Researcher: The target is a DUF2344 domain-containing protein from unclassified Candidatus Omnitrophota.

Target sequence: MKLEVVFCKKGRLRYISHLDIVRLFQRAVRRSGVNVTLSQGFTPHYKIGFSNALKLGVESEGENSIFSIDGWIGQEEFKKRINEKLPEGVKIISCKKRF

Starting nanobody, numbered sequentially: QVQLQESGGGLVQAGGSLRLSCAASGSSISNYDMGWYRQAPGKQRELVAHSKSAGNTEYADSVKGRFTISRDNAKNTVYLQMNSLKPEDTAVYYCNAEPQELRPIYYFYWGQGTQVTVSS

All structures and outcomes here are computed predictions, not measurements.

The first mutant combines E58G, P104L and Y107R. Binder E58 rests against target F99, and Y107 against target H18, F50 and N52. P104 touches target S39, H45 and K47 and shares a backbone hydrogen bond with target I48. What happens?

Modeller: Computed binding goes down sharply. L104 shifts toward target V22 and Q26 and loses the backbone bond to target I48, R107 keeps only target H18, and G58 hardly reaches its partner. The CDR3 loop probably fits less well.

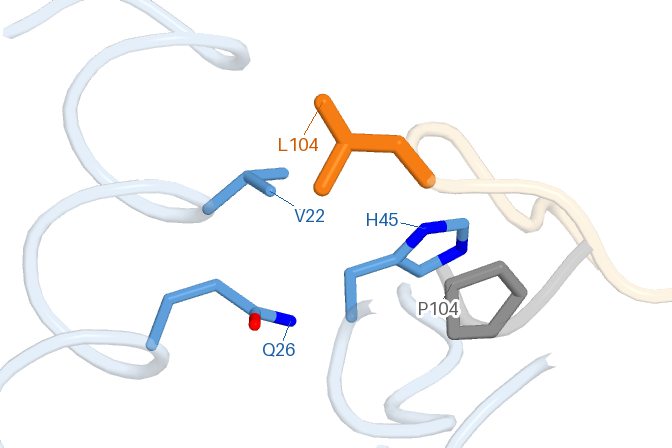
P104L near target V22, Q26 and H45, with the old binder overlaid on the new pose (old side chain gray, new orange, target blue). In every panel, a dashed line is a polar contact in that particular model; the description keeps to bonds found in a majority of the models.

Researcher: What about P104Y, I105L and Y109V in the starting design? I105 sits against target V22, Q26, H45 and F50, and Y109 against target N52.

Modeller: Again computed binding goes far down. Y104 and L105 move toward target L19, V109 has no lasting contact, and binder Y106 loses its backbone bond to target I48. The altered shapes may pull the loop off the target's strand.

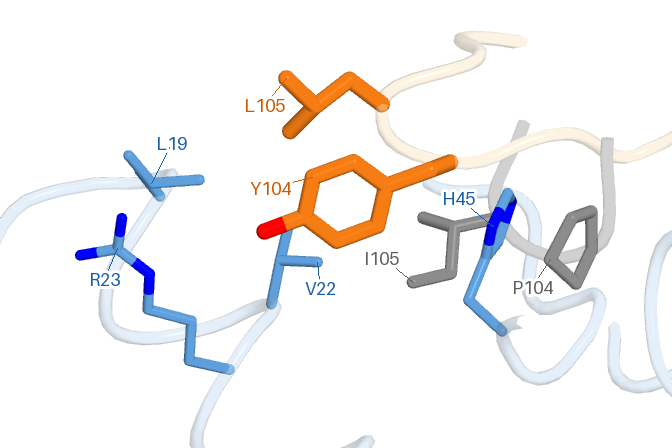
P104Y and I105L near target L19, V22 and H45, with the old binder overlaid.

Researcher: And E58Y, Y106W and Y109F? Y106 lies on target I48 and G49, with backbone bonds to target I48 and F50.

Modeller: Computed binding goes up, and this becomes the working design. W106 keeps both bonds and also reaches target I66, while Y58 and F109 keep their predecessors' partners. The larger ring plausibly buries more hydrophobic surface, though no substitution is isolated.

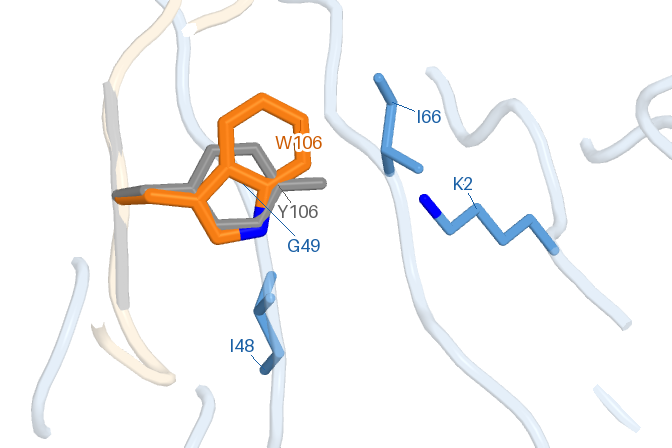
Y106W with target I48, G49 and I66.

Researcher: From there, Y58E, Y107F and F109Y? Y58 touches target F99, Y107 target H18 and F50, and F109 target N52.

Modeller: Computed binding goes down. All those contacts persist, and F107 adds target N52, so they don't explain the drop.

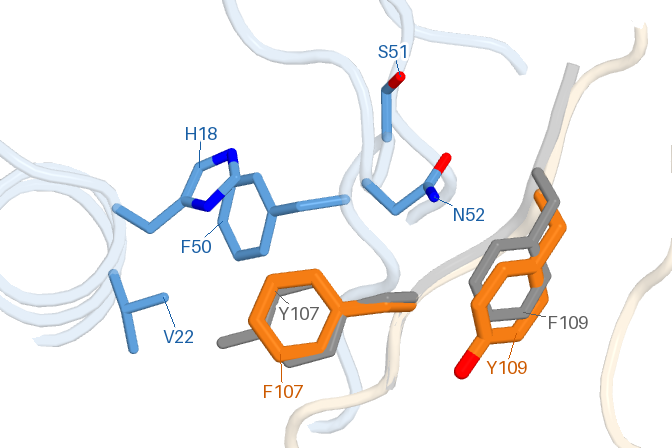
Y107F and F109Y with target H18, F50 and N52.

Researcher: What do H50W, Y58L and F109I do? Binder H50, like Y58, leans on target F99.

Modeller: They send computed binding steeply down. W50 turns to target R98, while L58 and I109 keep their partners. Binder R45 loses a hydrogen bond to the backbone at the target N64 contact, and binder E101 its salt bridge to target K2. Tryptophan's bulk may displace the framework.

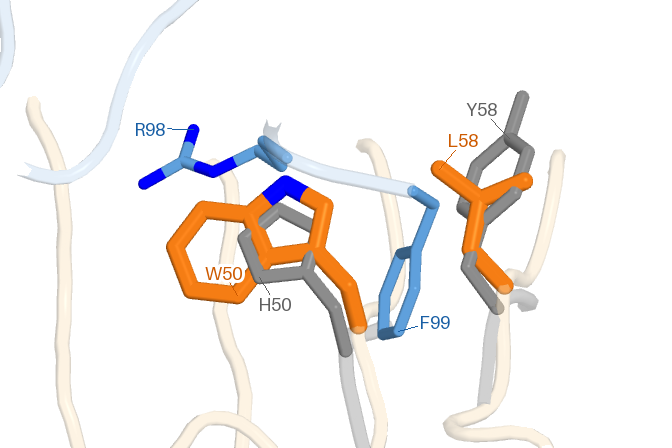
H50W and Y58L with target R98 and F99.

Researcher: Next come G55D, Q100D and F109Y. Of the old residues, only F109 steadily touches the target, at its N52.

Modeller: Computed binding goes down a long way, and no reliable pose emerges. Two added negative charges might be unfavorable, but the cause is unclear.

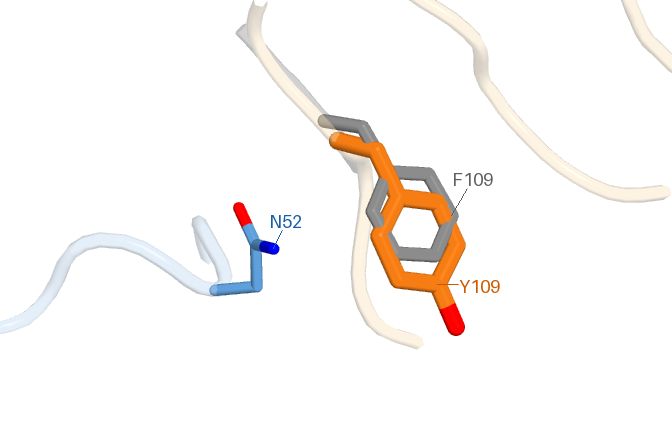
F109Y with target N52.

Researcher: How about E98N, I105V and Y107M? Binder E98 forms a salt bridge with target R98, while I105 and Y107 both meet target F50.

Modeller: Computed binding goes sharply down. N98 cannot form that bridge, the shorter V105 loses target Q26 and H45, and M107 touches only target N52. Lost charge pairing and thinner packing probably both matter.

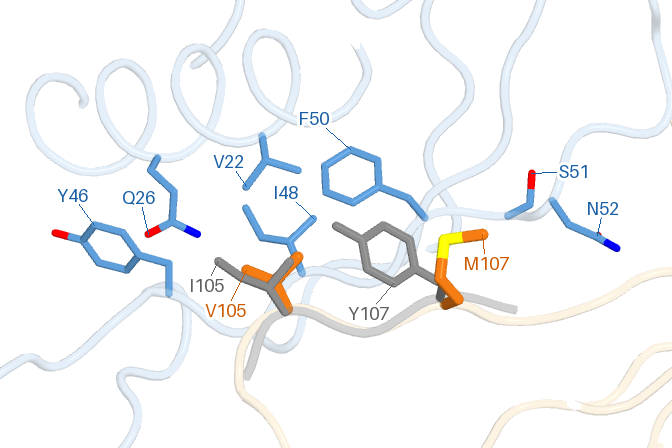
I105V and Y107M with target V22, Q26, F50 and N52.

Researcher: Suppose Y58K, Y107Q and F109Y replace the rings touching target F99, H18, F50 and N52?

Modeller: That takes computed binding far down. K58 and Y109 keep their contacts, but Q107 leaves target H18 and F50 for N52. A flexible amide likely covers that patch less well than a ring.

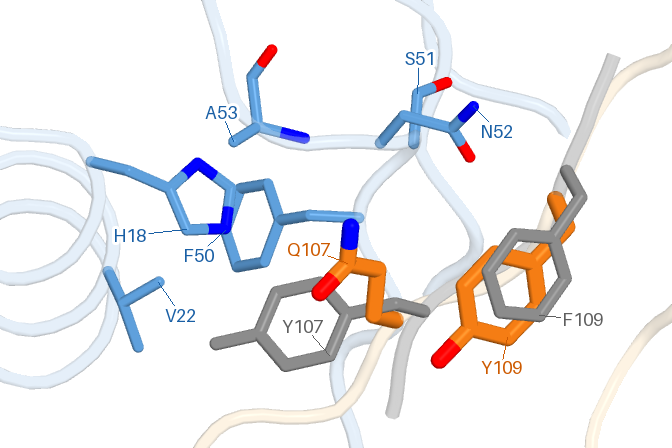
Y107Q and F109Y with target H18, F50 and N52.

Researcher: What of I105V, Y107F and F108I? F108 spans target G49, F50, S51, N64, S65 and I66, with backbone bonds to target F50 and N52.

Modeller: Computed binding goes down heavily, leaving no trustworthy pose. Branched isoleucine may be unable to fill the space under that flat ring, though the other substitutions could contribute.

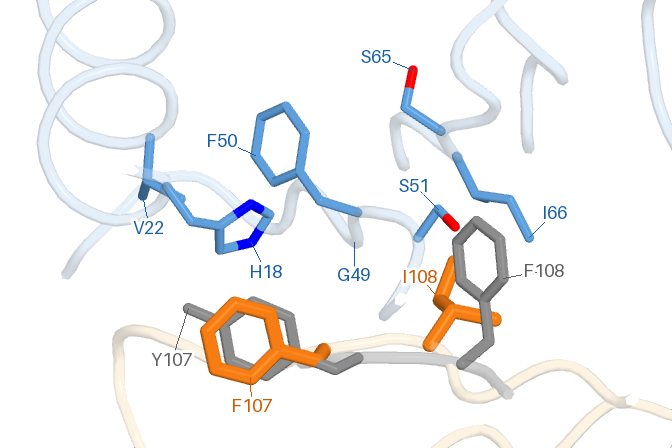
F108I and Y107F with target H18, G49, F50 and I66.

Researcher: And Y58W, E101F and W106E? Y58 touches target F99, E101 pairs with target K2, and W106 covers target I48, G49 and I66.

Modeller: Here too computed binding goes far down, and the pose is uncertain. Putting a charge on a hydrophobic patch while removing a salt bridge is a plausible cause.

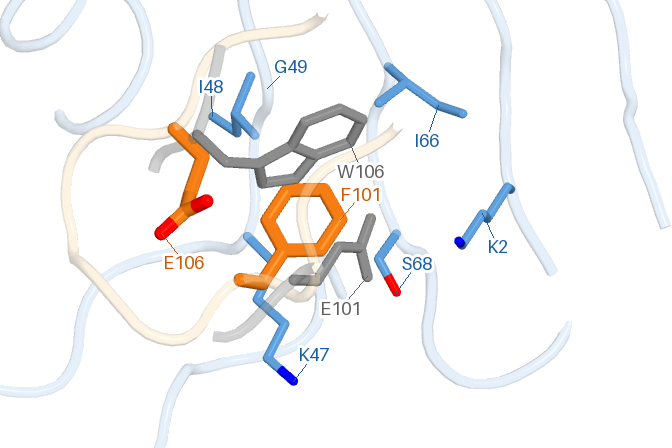
W106E and E101F with target K2, I48, G49 and I66.

Researcher: Then I105L, W106N and F109W, changing the residues over target V22, I48 and N52, respectively?

Modeller: Computed binding goes down steeply. L105 and N106 only graze the target, both backbone bonds at position 106 disappear, and W109 finds no stable partner. The loop seems to need its packing to stay paired with the strand.

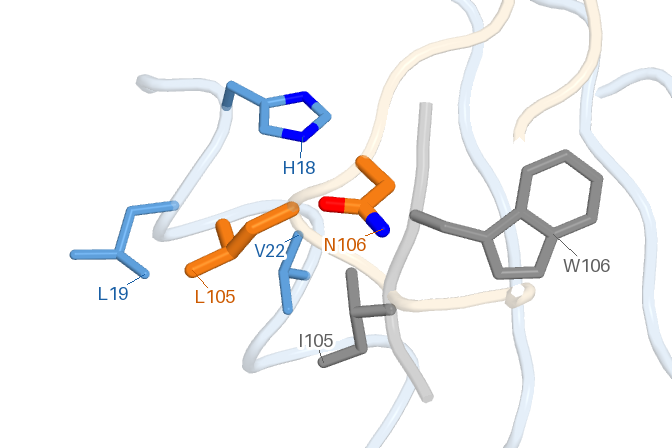
I105L and W106N near target H18, L19 and V22, with the old binder overlaid.

Researcher: What about Y59L, E98P and F108H? Y59 just brushes target F99, E98 pairs with target R98, and F108 lies across the target's strands.

Modeller: With no dependable pose, computed binding goes sharply down. Proline removes the charge and may distort the loop's base, and histidine is more polar than the ring it replaces.

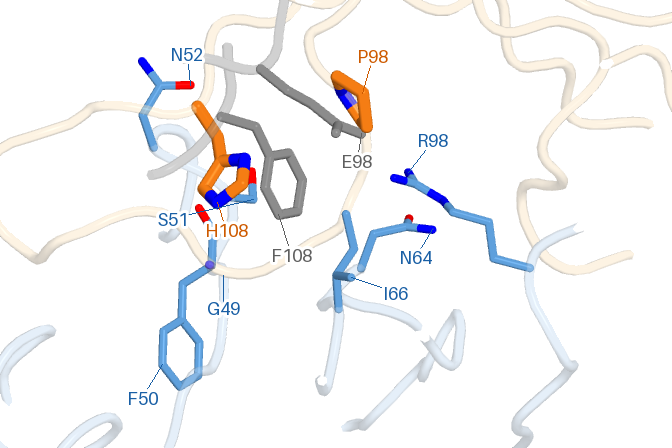
F108H and E98P with target F50, I66 and R98, the mutant overlaid on the earlier pose.

Researcher: How do N31F, Y107F and F109Y fare? N31, in CDR1, makes no steady contact, while the two rings cover target H18, F50 and N52.

Modeller: Computed binding goes far down. F31 also stays clear, and both rings keep their partners. Binder R45 and E101 lose their links to target N64 and K2, but the contacts don't show why.

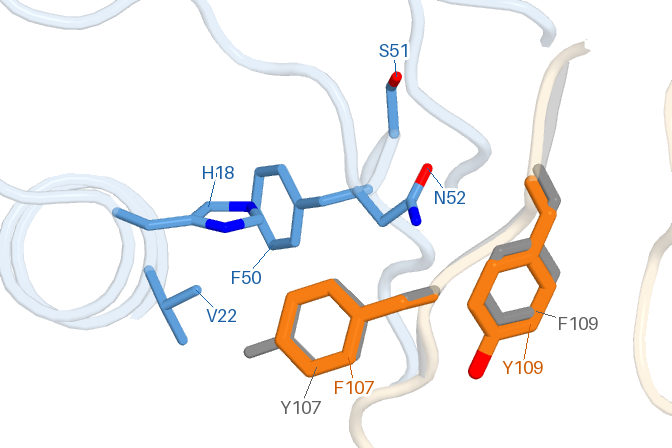
Y107F and F109Y with target H18, F50 and N52.

Researcher: And Y58N, Y59R and P104V? Both tyrosines are beside target F99, and P104 touches target S39, H45 and K47.

Modeller: Computed binding goes up, making this the working design. V104 rests on target Y46 and keeps the backbone bond to target I48. N58 still touches target F99, R59 barely does, and binder H50 gains a hydrogen bond to target R98. Valine's strand-friendly shape may help, but the credit can't be divided.

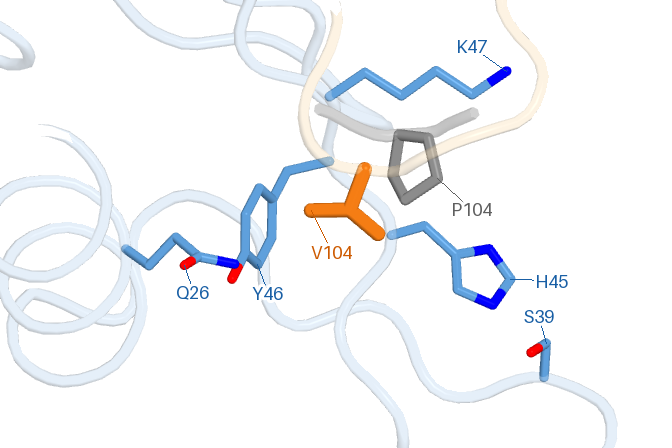
P104V with target S39, H45, Y46 and K47.

Researcher: From that design, N58K, V104P and F109Y? The old residues touch target F99, Y46 and N52, respectively.

Modeller: Computed binding goes down. P104 regains its former contacts, and K58 and Y109 keep their partners. Hydrogen bonds from binder H50 to target R98 and from binder Y107 to target H18 vanish, which may account for the decline.

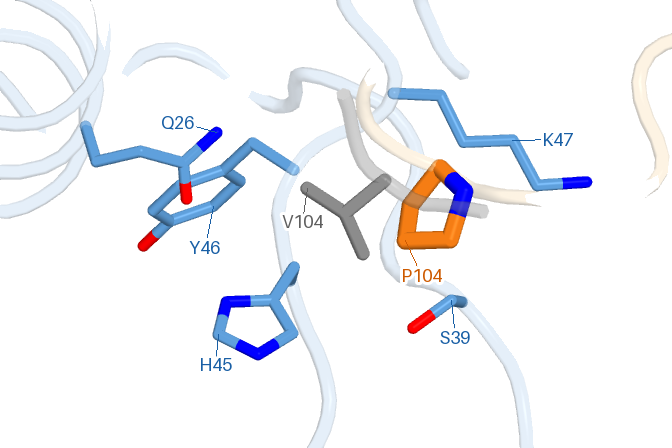
V104P with target S39, H45, Y46 and K47.

Researcher: What about N58L, L102E and Y107Q? N58 touches target F99 and L102 skims target K47. Y107 hydrogen-bonds to target H18 and lies against target F50 and N52.

Modeller: Computed binding goes down markedly. L58 keeps its contact and E102 grazes target S39. Q107 retains the hydrogen bond but loses target F50, as does binder I105, and binder V104 loses its backbone bond. The bond to target H18 apparently cannot stand in for the ring's packing.

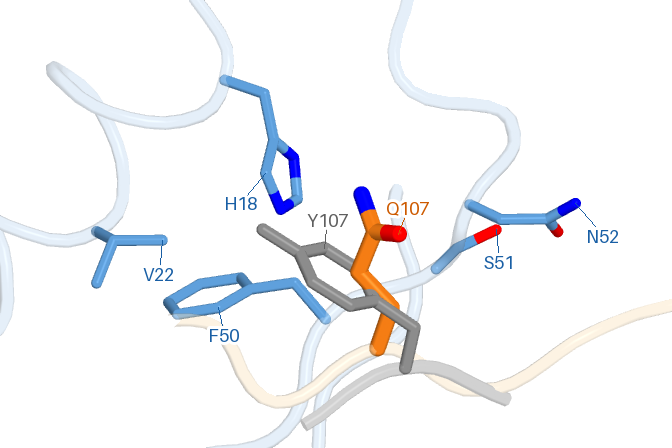
Y107Q with target H18, F50 and N52.

Researcher: Which design is best overall?

Modeller: The one carrying E58N, Y59R, P104V, Y106W and Y109F relative to the start. Its predicted binding is far higher, and its modelled interface is confident.

Final sequence: QVQLQESGGGLVQAGGSLRLSCAASGSSISNYDMGWYRQAPGKQRELVAHSKSAGNTNRADSVKGRFTISRDNAKNTVYLQMNSLKPEDTAVYYCNAEPQELRVIWYFFWGQGTQVTVSS

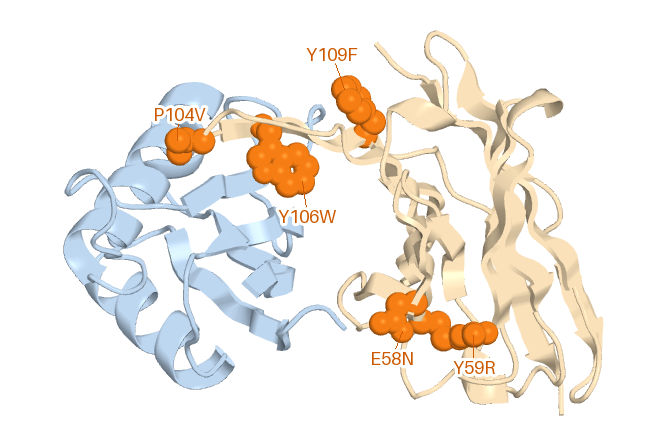
The final complex, with the target pale blue, the binder pale orange and side chains that differ from the start as orange spheres.

Researcher: What does this target want from a binder?

Modeller: The predictions favor a CDR3 that pairs with the target's strand, through backbone bonds from binder positions 104, 106 and 108 to target I48, F50 and N52. Its side chains are largely hydrophobic: compact valine at 104, isoleucine at 105 against target V22 and F50, tryptophan at 106 reaching target I66, tyrosine at 107 by target H18, and phenylalanines at 108 and 109. Alongside, binder Y37, H50 and E98 give target R98 hydrogen bonds and an opposite charge, while binder L47 and N58 meet target F99.

They disfavor large residues at binder position 104, small or charged ones at 106, losing the ring at 107 and losing the acid at 98. Every mutant changing I105 or F108, or restoring tyrosine at 109, also scores lower. Since substitutions always come in groups, these preferences remain inferences.